Q: The target is the YjcQ protein, with this sequence: MDDLTKEQQQLLTLMYKEILNRQPALSMEKANKFKNSDQLIELFSLDMSSDYASELCWKLESRGYITCYRGDDLANDISLCDKTIIYMENKFTNGVKDVLSFLSNFF

The starting design is a minibinder of 92 residues: PRGLSEAQKAELYRLFLEALRAEFSGDASDAGRARRERAHADLERFLNEHATPHIKHIAQLIAIEIRRSADQYKESDADEILQQIKRVLEAN

Modelled complex:
């Protein structure tokens, strides 16, 4: 993810961890679904406008990190692509220590 | 963490320490499972009652990973990891 800003990496990481939080209650297929970019703002308490969040998602999609489609000025039906999930799985191999290091650099 | 009194911060960190010890103990018995479930339930209750949405999300991410990566750690690691948790939460 060297082609991503810290803010972009933060959003992907939050989405990945939310997927993990939804399991085991949901399968990966269902857990890896976000309604739209406004839901991301609400879910993660992001300090950004709706338009900014939508643009952030569209940039991530253009680089192959998520899938989504445009509608109602939002990024809709958002899911992490496999390369993003693989990256996150490899990034946090030391578990909670890696999560804490990540959070200390972004929050 | 922003929005918590000093007494509430102390309680939050006590709850995290118990979650760390419960998960890192490696206790496979019914008592161990009950301890882990109680620790996470108590932490979730505290976050729902006292934390801002921002702090709650950060704390929930940490709690999930404590559970998911518990087999990589020993109970003696709990104090070190708690200090890292404090640093993260105090920055927010």
């Amino acid at each position: 993810m060297d082609d991503l800003t810290k803010e972009q990496q933060q959003l992907l990481t939050l989405m990945y961890k939310e997927i993990l939080n939804r399991q085991p209650a949901l399968s990966m297929e269902k857990a890896n679904k976000f309604k739209n970019s406004d839901q991301l703002i609400e879910l993660f308490s992001l300090d950004m406008s709706s338009d900014y969040a939508s643009e952030l998602c569209w940039k991530l999609e253009s680089r192959g990190y998520i899938t989504c489609y445009r509608g109602d000025d939002l990024a809709n039906d958002i899911s992490l692509c496999d390369k993003t999930i693989i990256y996150m799985e490899n990034k946090f191999t030391n578990g909670v220590k890696d999560v804490l290091s990540f959070l200390s650099n972004f929050f | 963490p922003r929005g918590l009194s000093e007494a509430q911060k102390a309680e939050l960190y006590r709850l995290f320490l118990e979650a760390l010890r419960a998960e890192f103990s490696g206790d496979a018995s019914d008592a161990g499972r009950a301890r882990r479930e109680r620790a996470h339930a108590d932490l979730e209750r505290f976050l729902n009652e006292h934390a801002t949405p921002h702090i709650k999300h950060i704390a929930q991410l940490i709690a999930i990973e404590i559970r998911r990566s518990a087999d990589q750690y020993k109970e003696s690691d709990a104090d070190e990891i708690l200090q890292q948790i404090k640093r993260v939460l105090e920055a927010n």

What does the site on the target look like?

A: It draws on three stretches of the target. One supplies the helical residues Thr13, Leu14, Tyr16, Lys17, Leu20 and Asn21, and another supplies Phe44 and Ser45. The third runs from Phe92 through a loop of Thr93, Asn94 and Gly95 to the helical Val96, Lys97, Val99, Leu100, Leu103 and Ser104, ending at Phe107. Much of this surface is hydrophobic.

The starting design, our first baseline, has no reliably predicted position against it. Every structure and binding outcome here is computed, and none comes from measurement.

Q: What does Ile62→Trp do in the binder's third helix?

A: With the baseline unplaced, Ile62 has no known target partners. The modelled interface deteriorates. The much larger aromatic side chain brings no dependable docking, so there are no contacts to explain the decline.

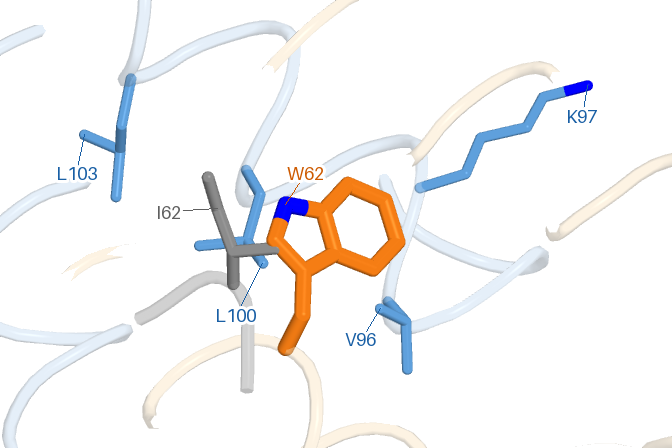
Binder Ile62→Trp is shown with target Val96, Lys97, Leu100 and Leu103, with the old side chain gray, the new one orange and the target's residues blue. Here and below, any dashes link polar atoms that lie close in one sampled model; only those that persist from model to model count as bonds in the text.

Q: And Gln72→Met, at the end of that helix?

A: This trades a polar amide, whose partners are unknown, for a flexible nonpolar chain. The variant is predicted to bind more weakly, and its placement stays uncertain.

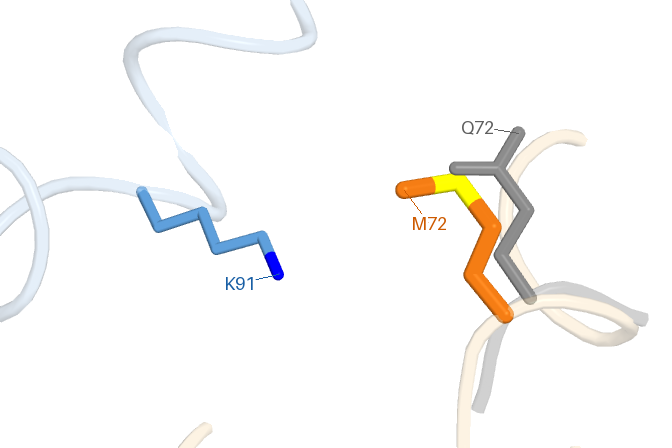
Binder Gln72→Met appears with target Lys91, the old binder overlaid on the new pose.

Q: What about Ile62→Lys?

A: The isoleucine, still without assignable contacts, gives way to a positive charge. Predicted binding weakens, and no clear arrangement emerges. Since tryptophan also falls short, the position may prefer a moderately sized aliphatic residue.

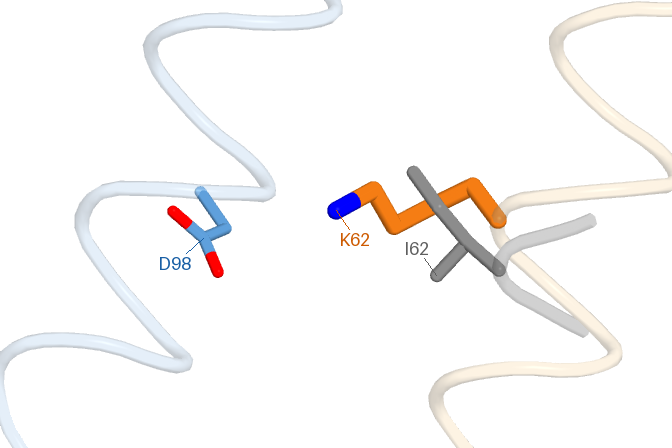
Binder Ile62→Lys appears with target Asp98, the old binder overlaid on the new pose.

Q: How does Ile85→Gln fare, in the binder's fourth helix?

A: What Ile85 touches cannot be read from this baseline. With glutamine, the modelled interface deteriorates and the docking remains unresolved. Losing hydrophobic surface might be the cost, either within the binder or against the target.

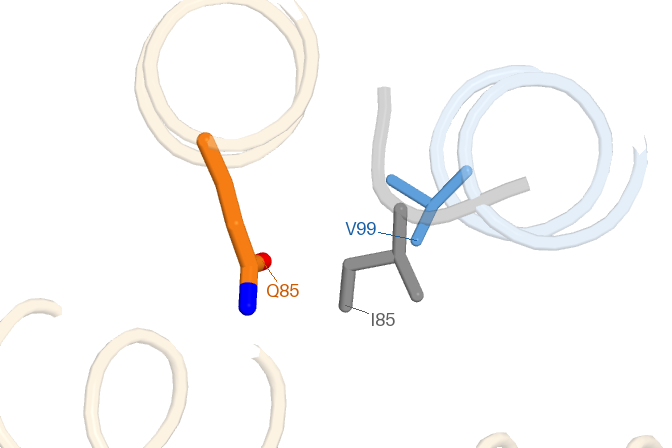
Binder Ile85→Gln appears with target Val99, the old binder overlaid on the new pose.

Q: What happens with Tyr73→Lys, in the loop between those helices?

A: An aromatic ring with no established partners becomes a flexible, charged chain. Weaker binding is predicted. The complex is too uncertain to say whether the lost ring or the added charge matters.

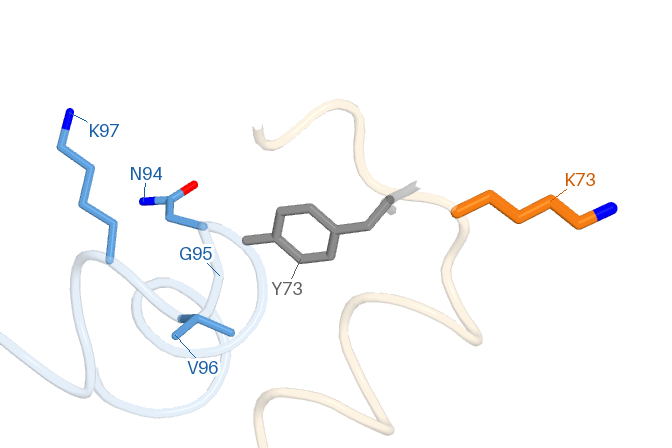
Binder Tyr73→Lys is shown with target Asn94, Gly95, Val96 and Lys97.

Q: And Ile66→Trp, back in the third helix?

A: This enlarges a hydrophobic residue whose target neighbors are undetermined. The modelled interface deteriorates, again without a trustworthy placement that could show why.

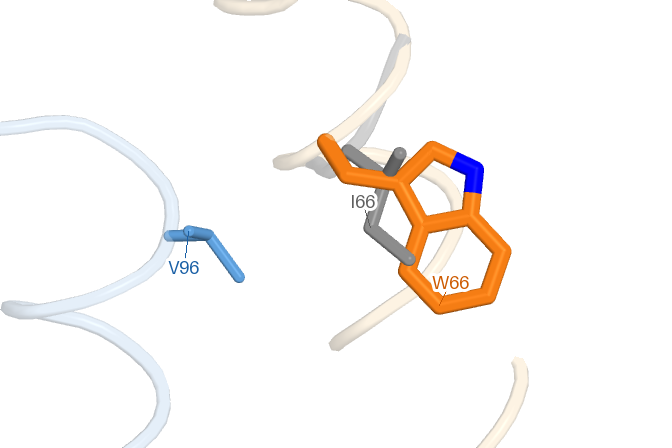
Binder Ile66→Trp is shown with target Val96.

Q: What does Tyr73→Gln give?

A: Glutamine can form hydrogen bonds, as tyrosine can, though none can be assigned to the tyrosine here. The variant is expected to bind more weakly and remains unplaced. Because glutamine is neutral, charge alone seems unlikely to explain the losses at this position.

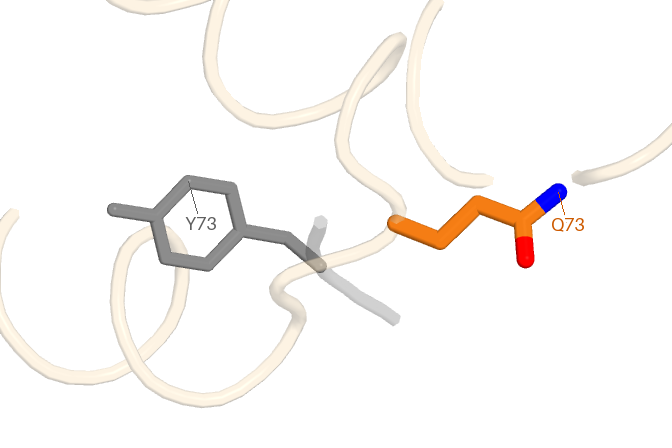
Binder Tyr73→Gln appears with the old binder overlaid on the new pose and no target residue near enough to draw.

Q: How about Gln72→Ile?

A: The glutamine, its contacts still unknown, becomes a branched hydrocarbon. The modelled interface deteriorates, with no settled docking. Methionine and isoleucine both remove the amide, which tentatively suggests that polarity suits this helix end.

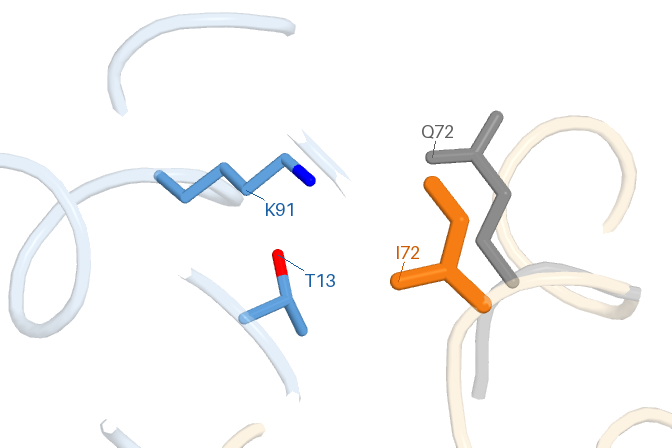
Binder Gln72→Ile appears with target Thr13 and Lys91, the old binder overlaid on the new pose.

Q: What comes of Tyr73→Arg?

A: Arginine offers a flat, charged group in place of the ring, whatever that ring touches. Binding is predicted to weaken. No dependable contacts appear, and a planar group alone apparently cannot stand in for tyrosine.

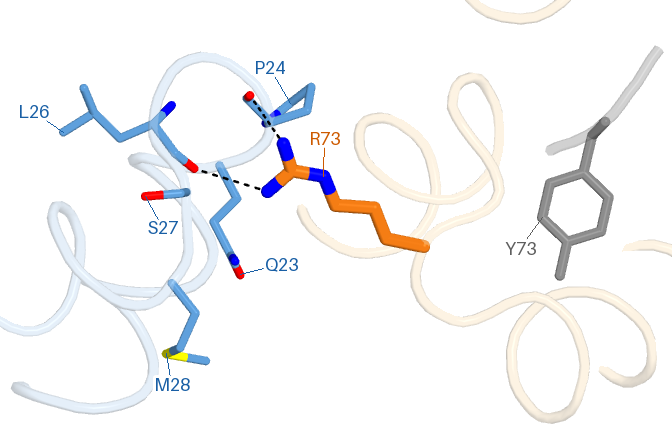
Binder Tyr73→Arg appears with target Gln23, Pro24, Leu26, Ser27 and Met28, the old binder overlaid on the new pose.

Q: And Tyr73→Ser?

A: Serine keeps a hydroxyl but has far less reach toward any partners the tyrosine may have. The modelled interface deteriorates, and the binder's position stays in doubt. All the replacements so far remove the aromatic ring, a plausible common cause.

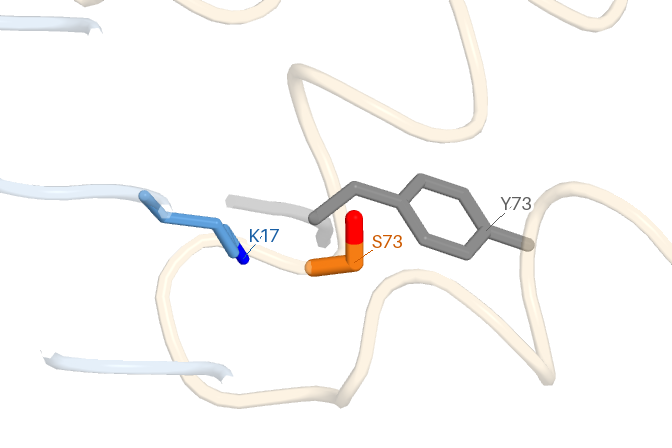
Binder Tyr73→Ser appears with target Lys17, the old binder overlaid on the new pose.

Q: What does Ile81→Trp do in the fourth helix?

A: Ile81 has no defined target contacts in this baseline. The variant is predicted to bind more weakly. The bulky indole may fit poorly, but there is no credible complex to confirm that.

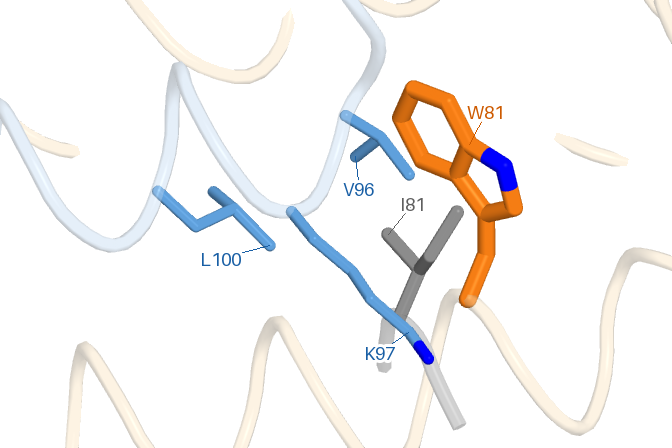
Binder Ile81→Trp is shown with target Val96, Lys97 and Leu100.

Q: What about Ile85→Val?

A: This shortens the isoleucine, whose partners remain unknown, by one carbon. Predicted binding is about the same and the docking is still uncertain, so the starting design remains the baseline. Valine being tolerated where glutamine is not suggests that hydrophobic character matters more here than exact size.

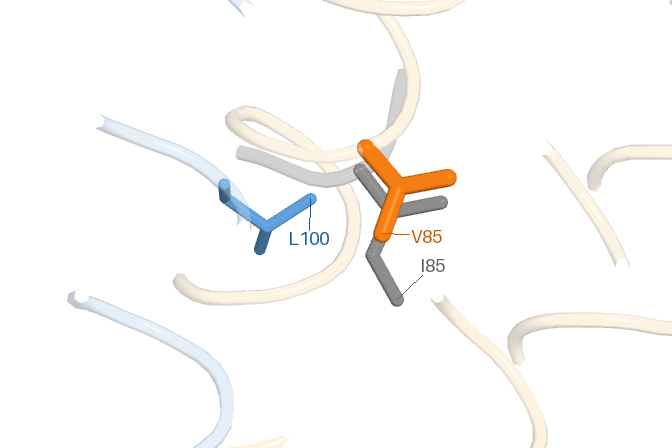
Binder Ile85→Val is shown with target Leu100.

Q: How does Gln60→Glu fare, in the third helix?

A: A neutral amide with no assignable partners becomes a negative carboxylate of similar shape. The modelled interface improves, and this variant becomes the baseline. The binder now has a definite position on the target, yet Glu60 makes no consistent contact with it, so direct contacts do not explain the gain.

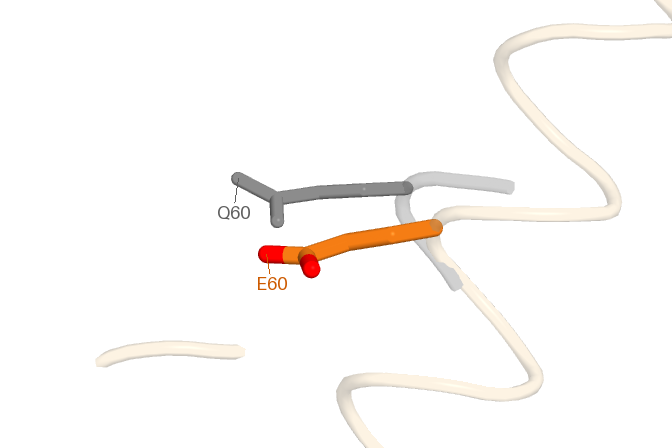
Binder Gln60→Glu is shown with no target residue near enough to draw.

Q: With Glu60 carried forward, what does Tyr73→Ile do?

A: In this baseline, the binder's Tyr73 lies against target Val96 and Lys97 and hydrogen-bonds to the backbone of Asn94 and Lys97. With isoleucine, the modelled interface deteriorates sharply, and the binder can no longer be placed reliably.

Tyrosine combines a broad ring with a polar tip, whereas isoleucine offers only a shorter hydrocarbon. That combination probably suits a patch where exposed backbone adjoins a hydrophobic side chain, and lysine, glutamine, arginine and serine lack it too. Tyr73 stays.

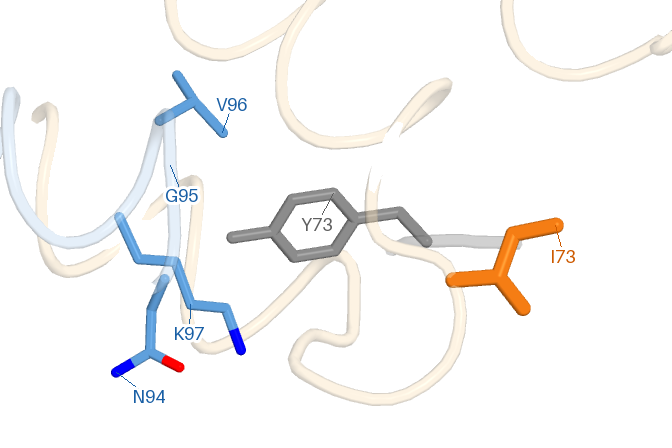
Binder Tyr73→Ile appears with target Asn94, Gly95, Val96 and Lys97, the variant overlaid on the earlier design's pose.

Q: What happens with His57→Asn, in the third helix?

A: His57 rests against the target's Phe44. The variant is predicted to bind much more tightly and becomes the baseline, carrying His57→Asn/Gln60→Glu.

Asn57 hydrogen-bonds to the backbone of Phe44 and touches target Leu14. Nearby, binder Pro53 gains contact with target Ser45, and binder Ile58 with target Leu103. The likely reading is that the smaller amide satisfies a backbone group while letting this end of the helix seat more closely.

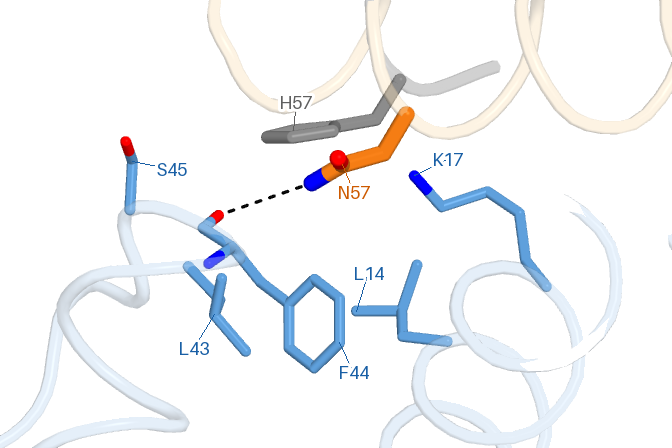
Binder His57→Asn is shown with target Leu14, Lys17, Leu43, Phe44 and Ser45.

Q: And Ile81→Lys?

A: From the fourth helix, Ile81 presses against target Val96 and Lys97. Predicted binding becomes far weaker, and the defined docking is lost. Lysine would put a positive charge beside both a hydrophobic valine and another lysine, which is probably unfavorable. Together with the earlier tryptophan result, this points to a compact nonpolar residue, and Ile81 is kept.

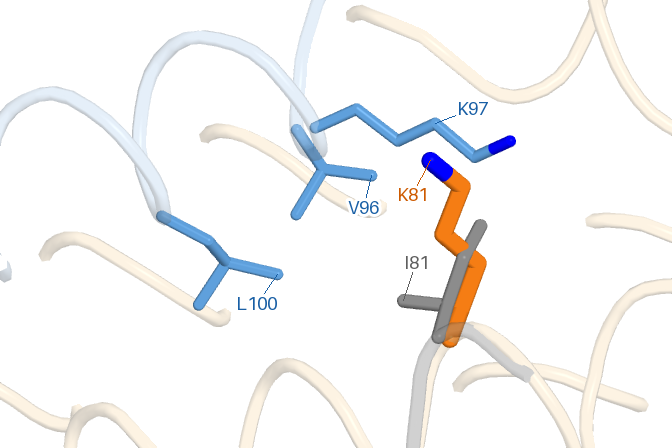
Binder Ile81→Lys appears with target Val96, Lys97 and Leu100, the variant overlaid on the earlier design's pose.

Q: What does Ile62→Trp do on this baseline?

A: Here Ile62 nestles against target Leu100 and Leu103. The modelled interface deteriorates severely, leaving no dependable placement. Tryptophan is hydrophobic too, so size and shape are the likelier problem: a rigid indole could hold apart helices that isoleucine lets meet. That agrees with its effect on the starting design, and Ile62 stays.

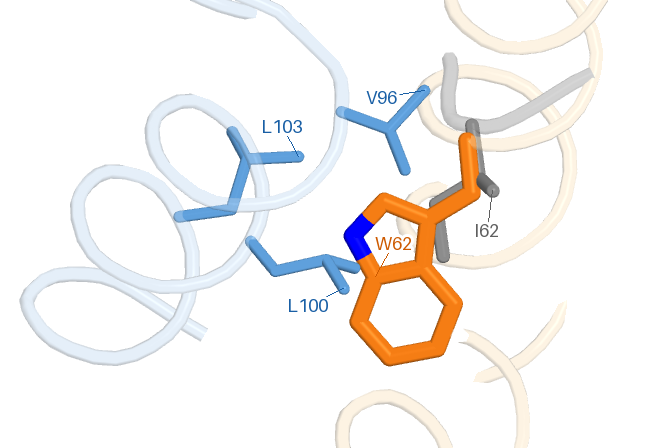
Binder Ile62→Trp is shown with target Val96, Leu100 and Leu103.

Q: How about Glu65→Phe, in the third helix?

A: Glu65 sits against target Val96 and Val99. The variant is predicted to bind more tightly, and Phe65 joins the baseline. The ring keeps both valine contacts and also reaches target Leu20, Phe92 and Gly95. The gain could come from that wider packing or from removing a charge from hydrophobic surroundings, since this substitution does both.

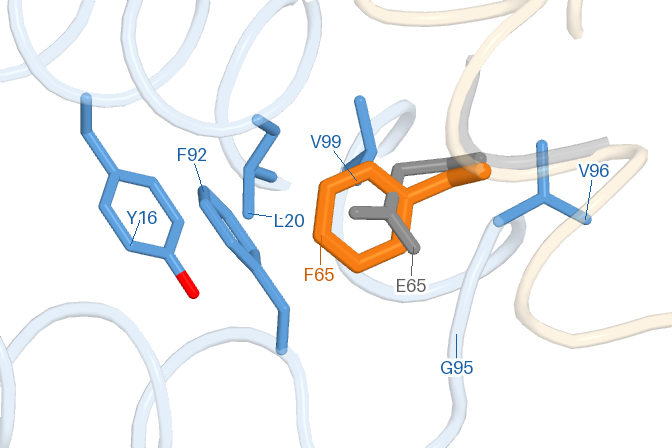
Binder Glu65→Phe is shown with target Tyr16, Leu20, Phe92, Gly95, Val96 and Val99.

Q: What does Phe65→Asn give?

A: It replaces the ring spanning target Leu20, Phe92, Gly95, Val96 and Val99 with a small neutral amide. The modelled interface holds about level, so the baseline keeps Phe65.

Asn65 touches only the two valines. Elsewhere, binder Gln72 gains a hydrogen bond to the backbone of target Gly95, while binder Tyr73 loses its bond to the backbone of Lys97. Since asparagine does about as well without the ring, removing glutamate's charge may explain the earlier gain better than the extra packing does.

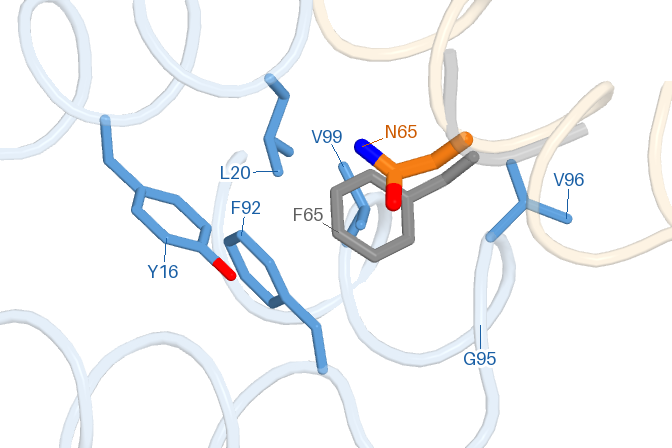
Binder Phe65→Asn is shown with target Tyr16, Leu20, Phe92, Gly95, Val96 and Val99.

Q: Which design is best overall?

A: The one carrying His57→Asn/Gln60→Glu/Glu65→Phe. It is predicted to bind far more tightly than the starting design, and its interface is modelled with confidence. Its sequence is: PRGLSEAQKAELYRLFLEALRAEFSGDASDAGRARRERAHADLERFLNEHATPHIKNIAELIAIFIRRSADQYKESDADEILQQIKRVLEAN

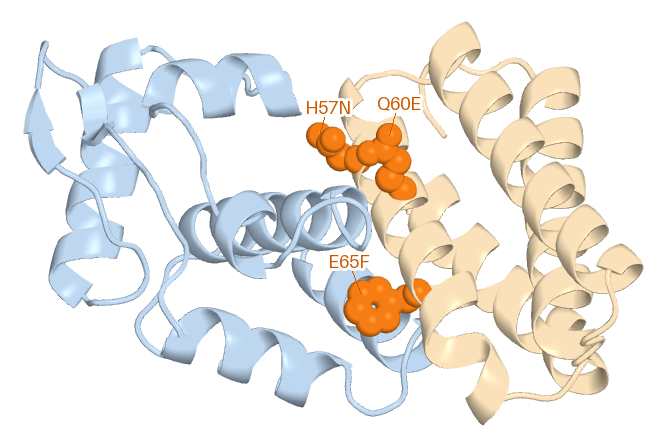
The whole final complex is shown with the target pale blue, the binder pale orange and the side chains from His57→Asn/Gln60→Glu/Glu65→Phe as orange spheres.

Q: What does this target want from a binder?

A: The predictions favor a hydrophobic face built from two helices. On the binder's third helix, Ile58 meets target Leu103 and Phe107, Leu61 meets Lys17 and Val99, Ile62 meets Leu100 and Leu103, and Ile64 meets Leu20 and Asn21. On the fourth, Ile81, Ile85 and Val88 together cover target Val96, Lys97, Leu100 and Leu103. Substitutions support compact aliphatic side chains at positions 62, 81 and 85, while the case for the others rests on contacts alone.

Around that face, the predictions favor hydrogen bonds to the target's backbone: binder Asn57 to Phe44, Ser69 to Val96, and the aromatic Tyr73 to Asn94 and Lys97. In the final model, binder Glu60 and Glu80 also form salt bridges with target Lys17 and Lys97 respectively, although the Glu60 bridge is not evident when that substitution first appears. Position 65 seems to want an uncharged residue, with phenylalanine and asparagine serving about equally.

They disfavor tryptophan at binder positions 62, 66 and 81, lysine at 62 and 81, glutamine at 85, methionine or isoleucine at 72, and every tested replacement of Tyr73. The clearest warnings concern Ile62, Tyr73 and Ile81, where a single substitution undoes a well-defined modelled complex.